A two-helix minibinder and its variants against an RNase III domain-containing protein

We began with a minibinder of 64 residues, two helices joined by a loop, lying against a largely helical surface of an RNase III domain-containing protein from Methanoregulaceae. Every structure and outcome here was computed, and none was measured.

The target sequence: MTISRMDDMSDWAGYRDRICYPAETFLLKFRVKDKERLISAIISNAFLNEDVPFEQLKNIPEQHSLATLGDFVLDYAIIANYPVTETVTPQKINDFREQYGNNTTLHRYARDCLHLQEYIIWGSDQRAQKTWNQESTCILADRFEMLIGAIYLEKGLNAVLEFLTTHQFFKKIDDL

The starting binder: MTVIEQVAAAPEKRLNLLKAEIDESAAENGGTMSPEAVKRIVKKYGEKAEKASREIKEEARRQQ

Folding the sequences together gives this model.
Amino acid sequence: MTISRMDDMSDWAGYRDRICYPAETFLLKFRVKDKERLISAIISNAFLNEDVPFEQLKNIPEQHSLATLGDFVLDYAIIANYPVTETVTPQKINDFREQYGNNTTLHRYARDCLHLQEYIIWGSDQRAQKTWNQESTCILADRFEMLIGAIYLEKGLNAVLEFLTTHQFFKKIDDL
Amino acid sequence: MTVIEQVAAAPEKRLNLLKAEIDESAAENGGTMSPEAVKRIVKKYGEKAEKASREIKEEARRQQ
């Protein structure tokens, strides 16, 4: 469908680029060029359940699978950064993974260190209530995992490892 | 199965194999692992995960 015949949808490409721009600016060299995949990571289901401005938003890839991928990739990345200087048990390695990878910790990191809430397209009620301040929801943990999944799909595992280093994932979490 | 689900299956298998090899290595060594054993296993599965991700993405691109 061309944009020339769409009423309020005549500028889908412009809308798409506009909602992606803040996240792309944050990501810099980790930019996800696949706009549909990036949108999947940053657009809330609450927003999608409202009257959306463009029907193309109904074709955005499944967010749950992206979060699941990000969860696995992040678990590996955390284990890979375990500071192994002496003999260890498997339990200590898993304790390290849980220390950095639990949902409450990920939510706080995403909110307080990355300010990820500023790049998410929220539903009207979520924005009014600032739902990201309700830590029990862990809603930003899922968004962070989706973003990690998107970076992994676009650029691979080494890009995820580099992203965590660039944004001081371990140090920032230690300081929370 | 979507492309994302296909790609997620490979890292999931690699993560599970990593965890299993960690457990097995410790069991064979009285419940602990040397730093060298941990680093070797982590590197091995990182390389496998990168290779698998490239192959899956390339296959998905060819099917379009």

The binder's first helix ran from target S65 and L66, past L69, F72 and Y76, to P90 and I93. Its loop made a backbone hydrogen bond with target V88, and its second helix came back over target V84, A80 and Y76 toward Y152 and L157. Each candidate was built on the best design so far, which I will call the parent.

The first candidate carried A49Y, and next to the parent it was predicted to bind far better. This alanine, in the second helix, had only grazed target Y152 and L157. Tyrosine packed against both, reached target Y76 and made a hydrogen bond from its backbone to Y152. Binder I4 and K57 lost contacts with target L153, but filling a hydrophobic space with a ring apparently mattered more. This became the parent.

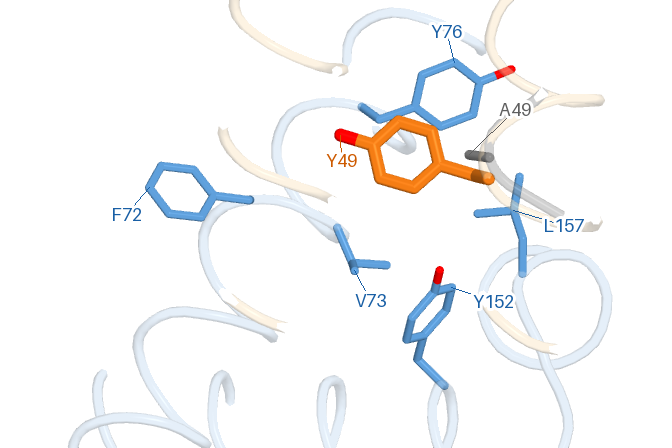
A49Y near target Y76, Y152 and L157, with the old side chain gray, the new one orange and target residues blue. Only one of the repeated predictions is pictured each time, with dashes for its possible hydrogen bonds; the text goes by what most predictions agree on, which may be fewer bonds.

The binder bearing M33L performed like the parent in the predictions. This loop position kept its backbone bond to target V88, as one might expect when only the side chain differs. Leucine added packing against target P90, to no evident benefit, and the parent stayed.

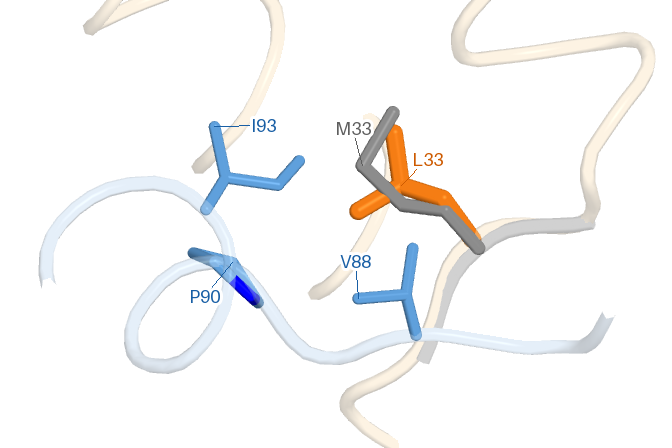
M33L beside target V88, P90 and I93.

For V38L, the binding prediction was no change. Valine and leucine both rested on target V84 and I93 from the second helix, so the extra carbon found no new partner. Valine was retained.

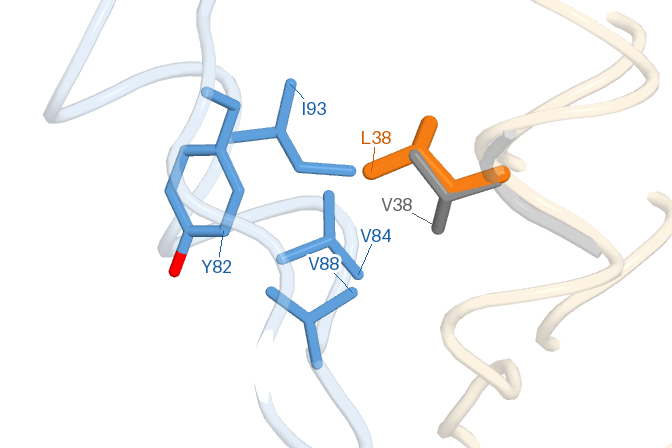
V38L among target Y82, V84, V88 and I93.

Then came E50N, and the computed call was no difference. The glutamate, in the second helix, had hydrogen-bonded to the target backbone at L157 and N158, whereas asparagine kept only the packing on L157. Perhaps those bonds were worth little in competition with water. The parent stood.

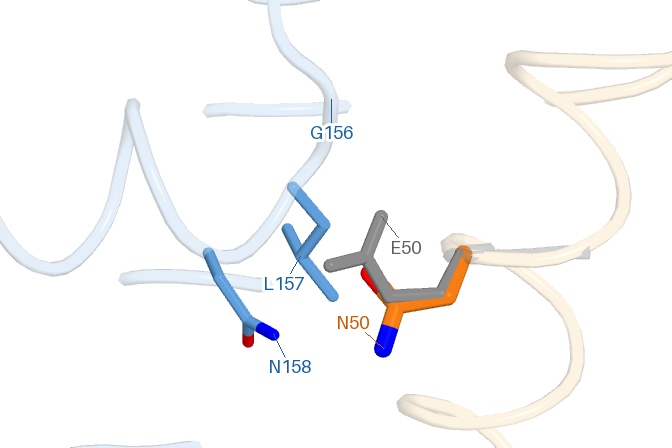
E50N beside target G156, L157 and N158.

With the parent as the baseline, G46W sharply lowered predicted affinity. Glycine had sat close enough for the second helix's backbone to hydrogen-bond with target Y76. With tryptophan, the binder could not be placed reliably, so there were no new contacts to read. The likely explanation is a lack of room for so large a ring.

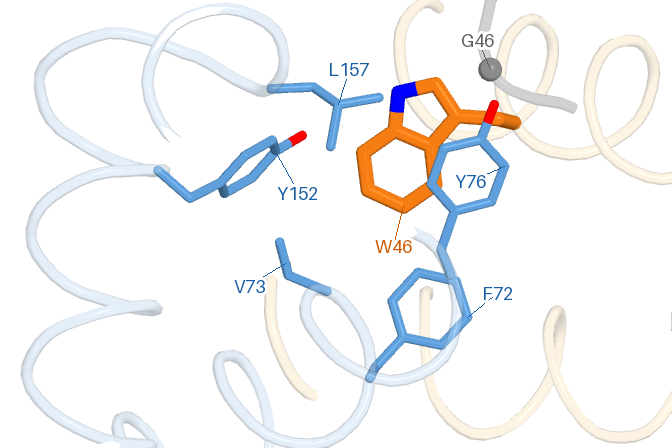
G46W with target F72, V73, Y76, Y152 and L157.

Next to the parent, the A26Y variant was predicted to bind worse. Alanine, late in the first helix, had rested on target P90. Tyrosine kept that contact and added target T89, and more packing appeared elsewhere. The contacts do not explain this loss, but they do show that touching more of the target is no guarantee of improvement.

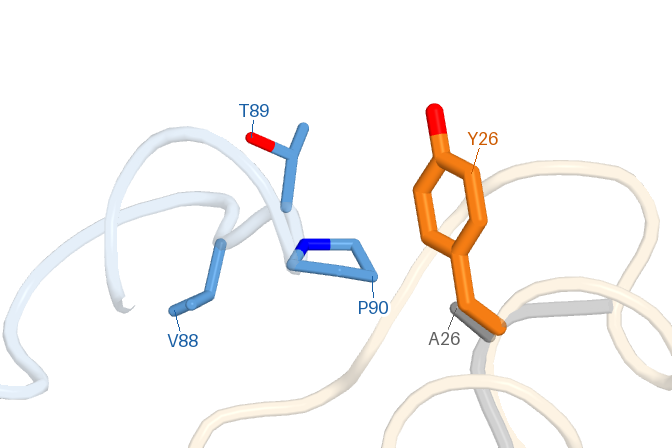
A26Y beside target V88, T89 and P90.

The binder bearing I4V, M33L and K57Q together outperformed the parent in the predictions. Early in the first helix, valine kept target S65 and let go of L66. In the loop, leucine again added target P90. Late in the second helix, glutamine packed against target K155, where lysine had bonded to the backbone of target E154. Binder K39 also met target V84. M33L alone had made no difference, so the gain presumably involved one or both of the others, or the combination. All three were carried forward.

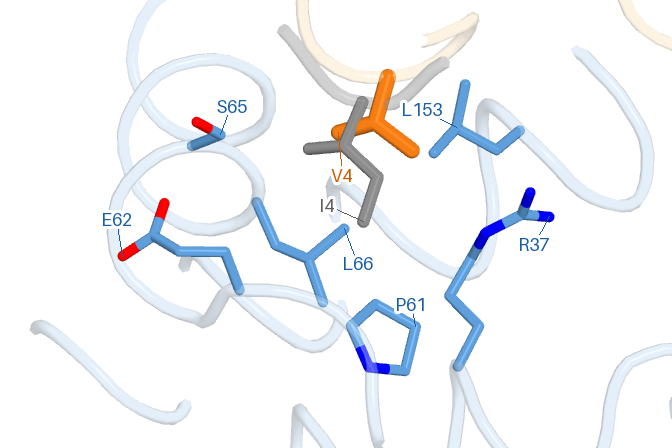
I4V with target residues including P61, S65, L66 and L153.

The computed binding call for A52D was no change. Both side chains merely brushed target Y152 from the second helix, so the new charge probably stayed in water, where it cost little. The change was not kept.

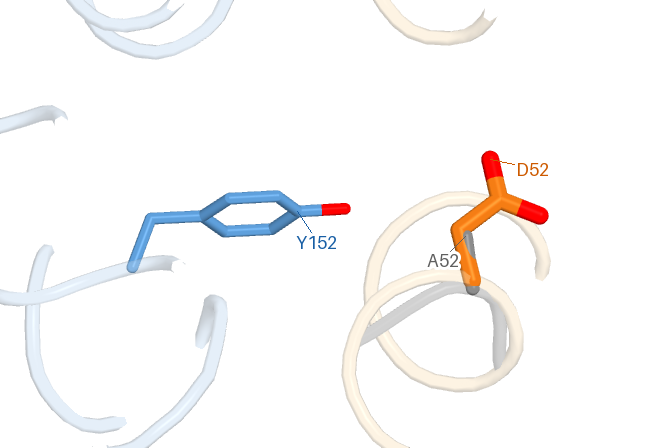
A52D near target Y152.

For Q64H, the prediction was no difference. Neither glutamine nor histidine made a lasting contact with the target from the binder's very end, and glutamine stayed.

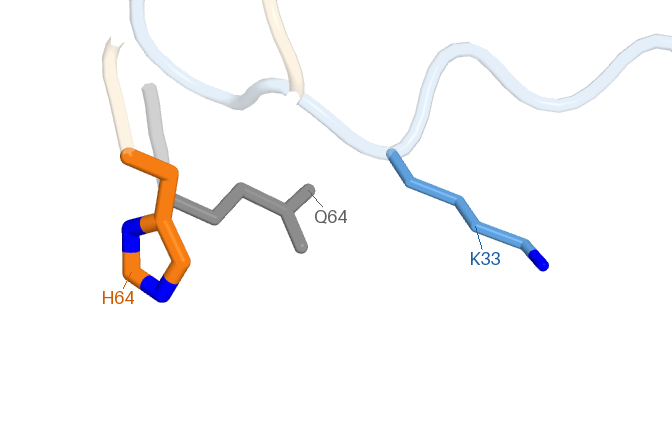
Q64H with target K33.

Taking the parent as the baseline, G46M lowered predicted affinity. Methionine preserved the backbone bond to target Y76 and packed against Y76 and L157. However, binder V42 lost its packing on target Y76, and binder I56 came off target L153. This suggests that the new side chain found room at the expense of existing contacts.

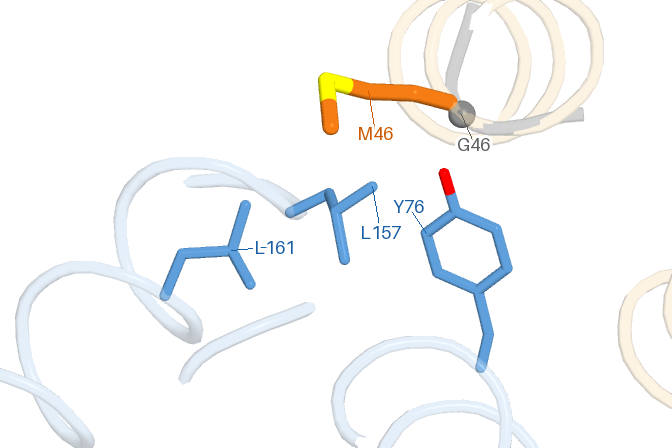
G46M beside target Y76, L157 and L161.

Compared with the parent, the I22N variant was expected to bind far worse. Isoleucine, in the first helix, had packed against target P90 and I93, and asparagine hardly reached either. Binder L18 also lost target I79, and binder K39 lost target V84. A polar amide is a poor partner for two nonpolar side chains, and the change seems to have loosened that end of the interface.

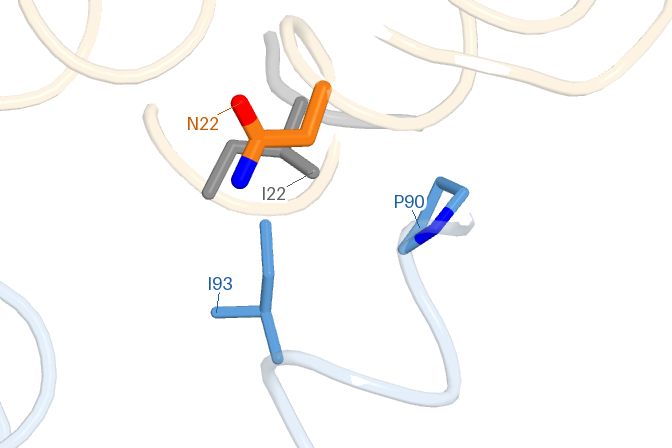
I22N facing target P90 and I93.

The binder bearing G46V fell far short of the parent in the predictions. Like methionine, valine kept the backbone bond and touched target Y76 and L157. Binder V42 again lost its packing on Y76, although binder Y45 now met that ring. Valine branches right beside the backbone and is not especially suited to helices, which may have made crowding harder to relieve than with flexible methionine. Glycine remained.

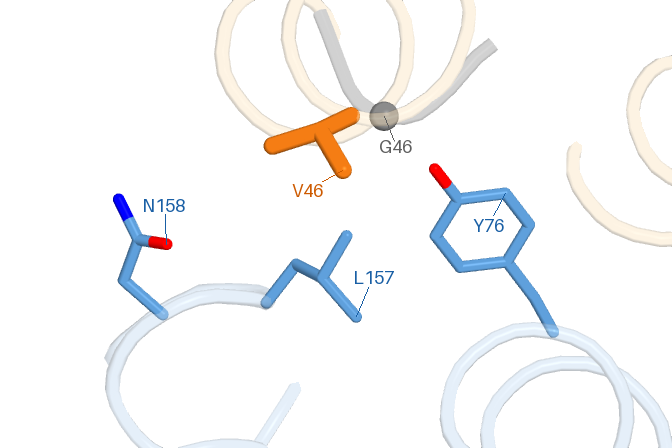
G46V beside target Y76, L157 and N158.

The predicted binding call for P11F was a gain. Proline, in the first helix, had touched target L69 and F72. Phenylalanine kept both and extended to target V73, Y76 and Y152. The surroundings adjusted: binder E5 and E50 gained hydrogen bonds to target S65 and Y152 respectively, while binder G46 lost its bond to Y76 and binder Y49 its packing on Y152. The ring plausibly filled an aromatic hollow, and removing proline may also have steadied the helix. This became the parent.

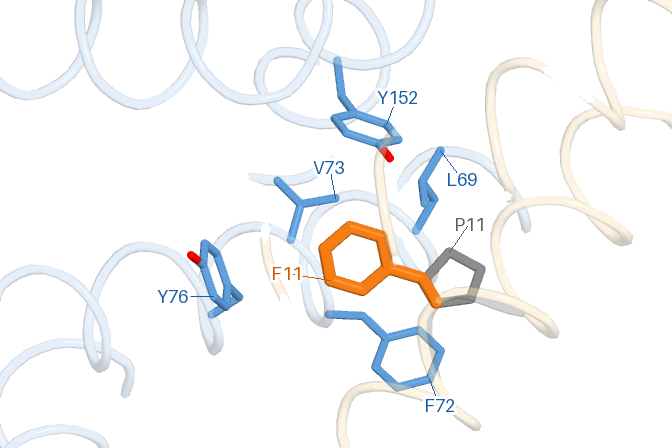
P11F among target L69, F72, V73, Y76 and Y152.

Next came L15V, V42M and Q57E together, and the computed call was far worse. In the first helix, leucine had spanned target F72, D75 and Y76, whereas valine reached only F72. In the second, methionine added target I79 to the contacts with Y76 and A80, and position 57 scarcely met target L153 either way. Binder L18 and I22 lost their packing on target Y76 and I93 respectively. Weaker seating of the first helix is a reasonable guess, but no single change can take the blame.

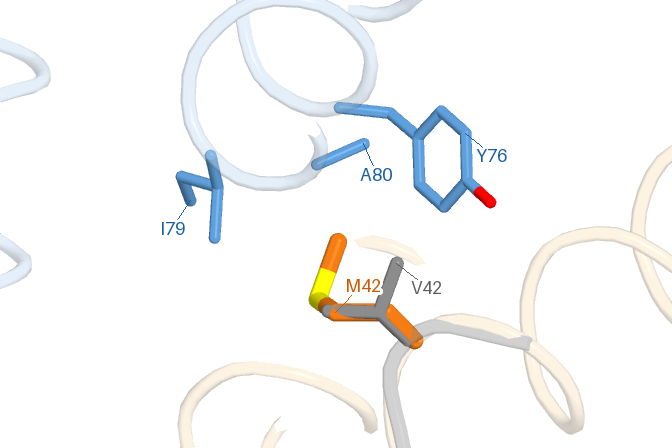
V42M beside target Y76, I79 and A80.

Tried on this newer parent, V38L kept predicted affinity at baseline. Leucine now reached target Y82 as well as V84 and I93, but binder I22 lost I93 and binder E5 lost its bond to target S65. The effects may have cancelled, and the parent stayed.

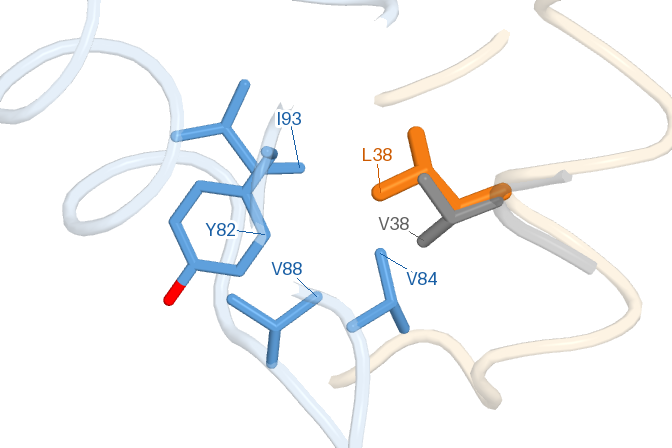
V38L with target Y82, V84, V88 and I93.

Next to the parent, the variant with P35R, V38F and K39R was predicted to bind about equally well. All three sat early in the second helix. R35 kept target V84 and traded proline's packing on target E86 for hydrogen bonds to the backbone of T85 and E86. F38 added target I79, Y82 and V88, while position 39 still only skimmed V84. The contacts leave it unclear why this brought no gain, and none of the three was kept.

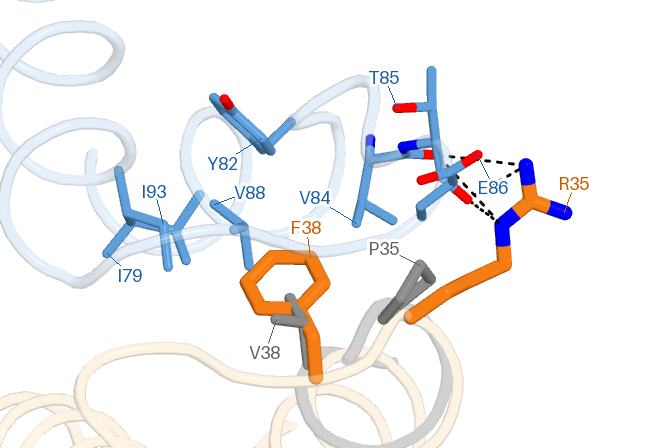
V38F and P35R with target I79, Y82, V84, T85, E86, V88 and I93.

The binder bearing Q57M was modelled as performing like the parent. Methionine, like glutamine, hardly engaged target L153, so its greasier side chain apparently had little to bury against. Binder S53 gained a hydrogen bond to target Y152, but the parent stood.

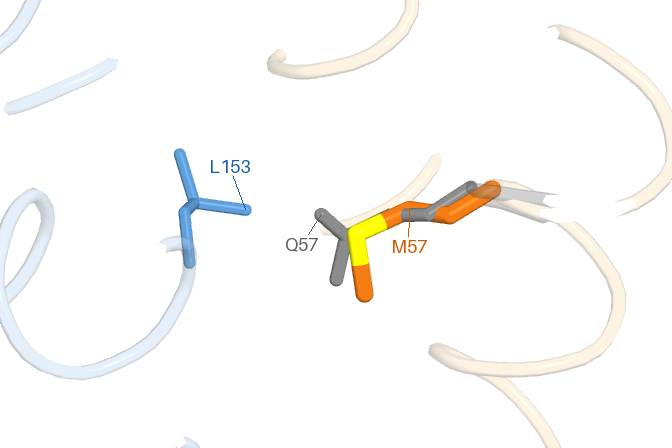
Q57M near target L153.

The binding prediction for E12Y was no change. Glutamate, in the first helix, already lay against target F72, and tyrosine did the same without finding another partner. The change was not kept.

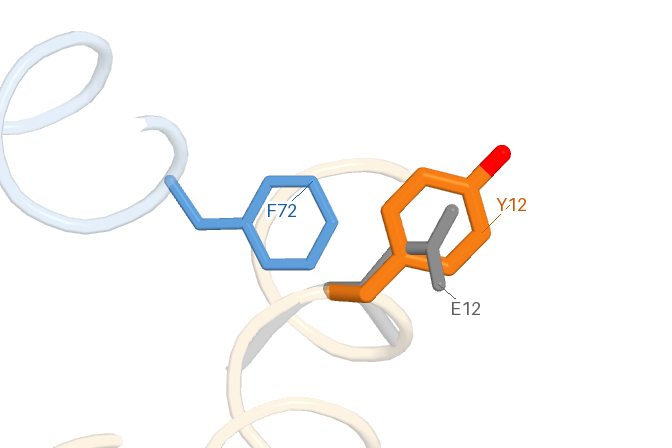
E12Y beside target F72.

The best design overall was therefore the P11F candidate, which carried I4V, P11F, M33L, A49Y and K57Q and was predicted to bind far better than the start.

Its sequence: MTVVEQVAAAFEKRLNLLKAEIDESAAENGGTLSPEAVKRIVKKYGEKYEKASREIQEEARRQQ

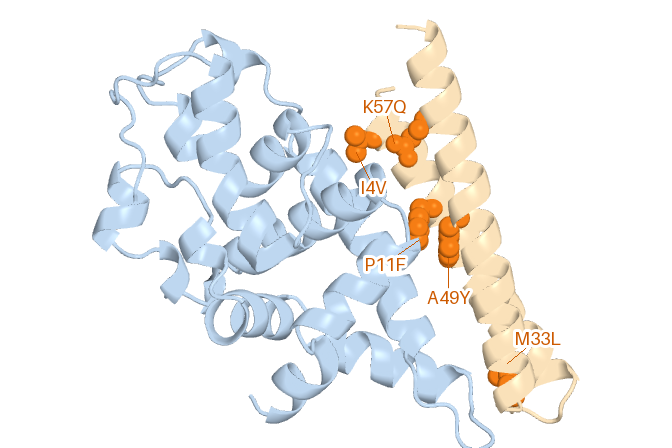
The whole final complex, with the target pale blue, the binder pale orange and the side chains that differ from the start as orange spheres.

So what does this target want from a binder? The predictions favor aromatic rings at binder positions 11 and 49, facing the hydrophobic surface around target F72, Y76 and Y152. They favor a nonpolar side chain such as isoleucine at 22, against target P90 and I93, and the best design retained the backbone bond between its loop and target V88. Binder L15 and V42 look worth keeping, as do V4, L33 and Q57, although the support for each set came from grouped changes.

The predictions argue against a polar residue like asparagine at binder position 22, against tyrosine at 26, and against replacing glycine at 46, where all three side chains tried did harm. Binder positions 12, 38, 50, 52 and 64 tolerated the changes tried without rewarding them. On this evidence, added bulk belongs where it can fill the target's central aromatic patch, while the closest approach to Y76 is best left to glycine.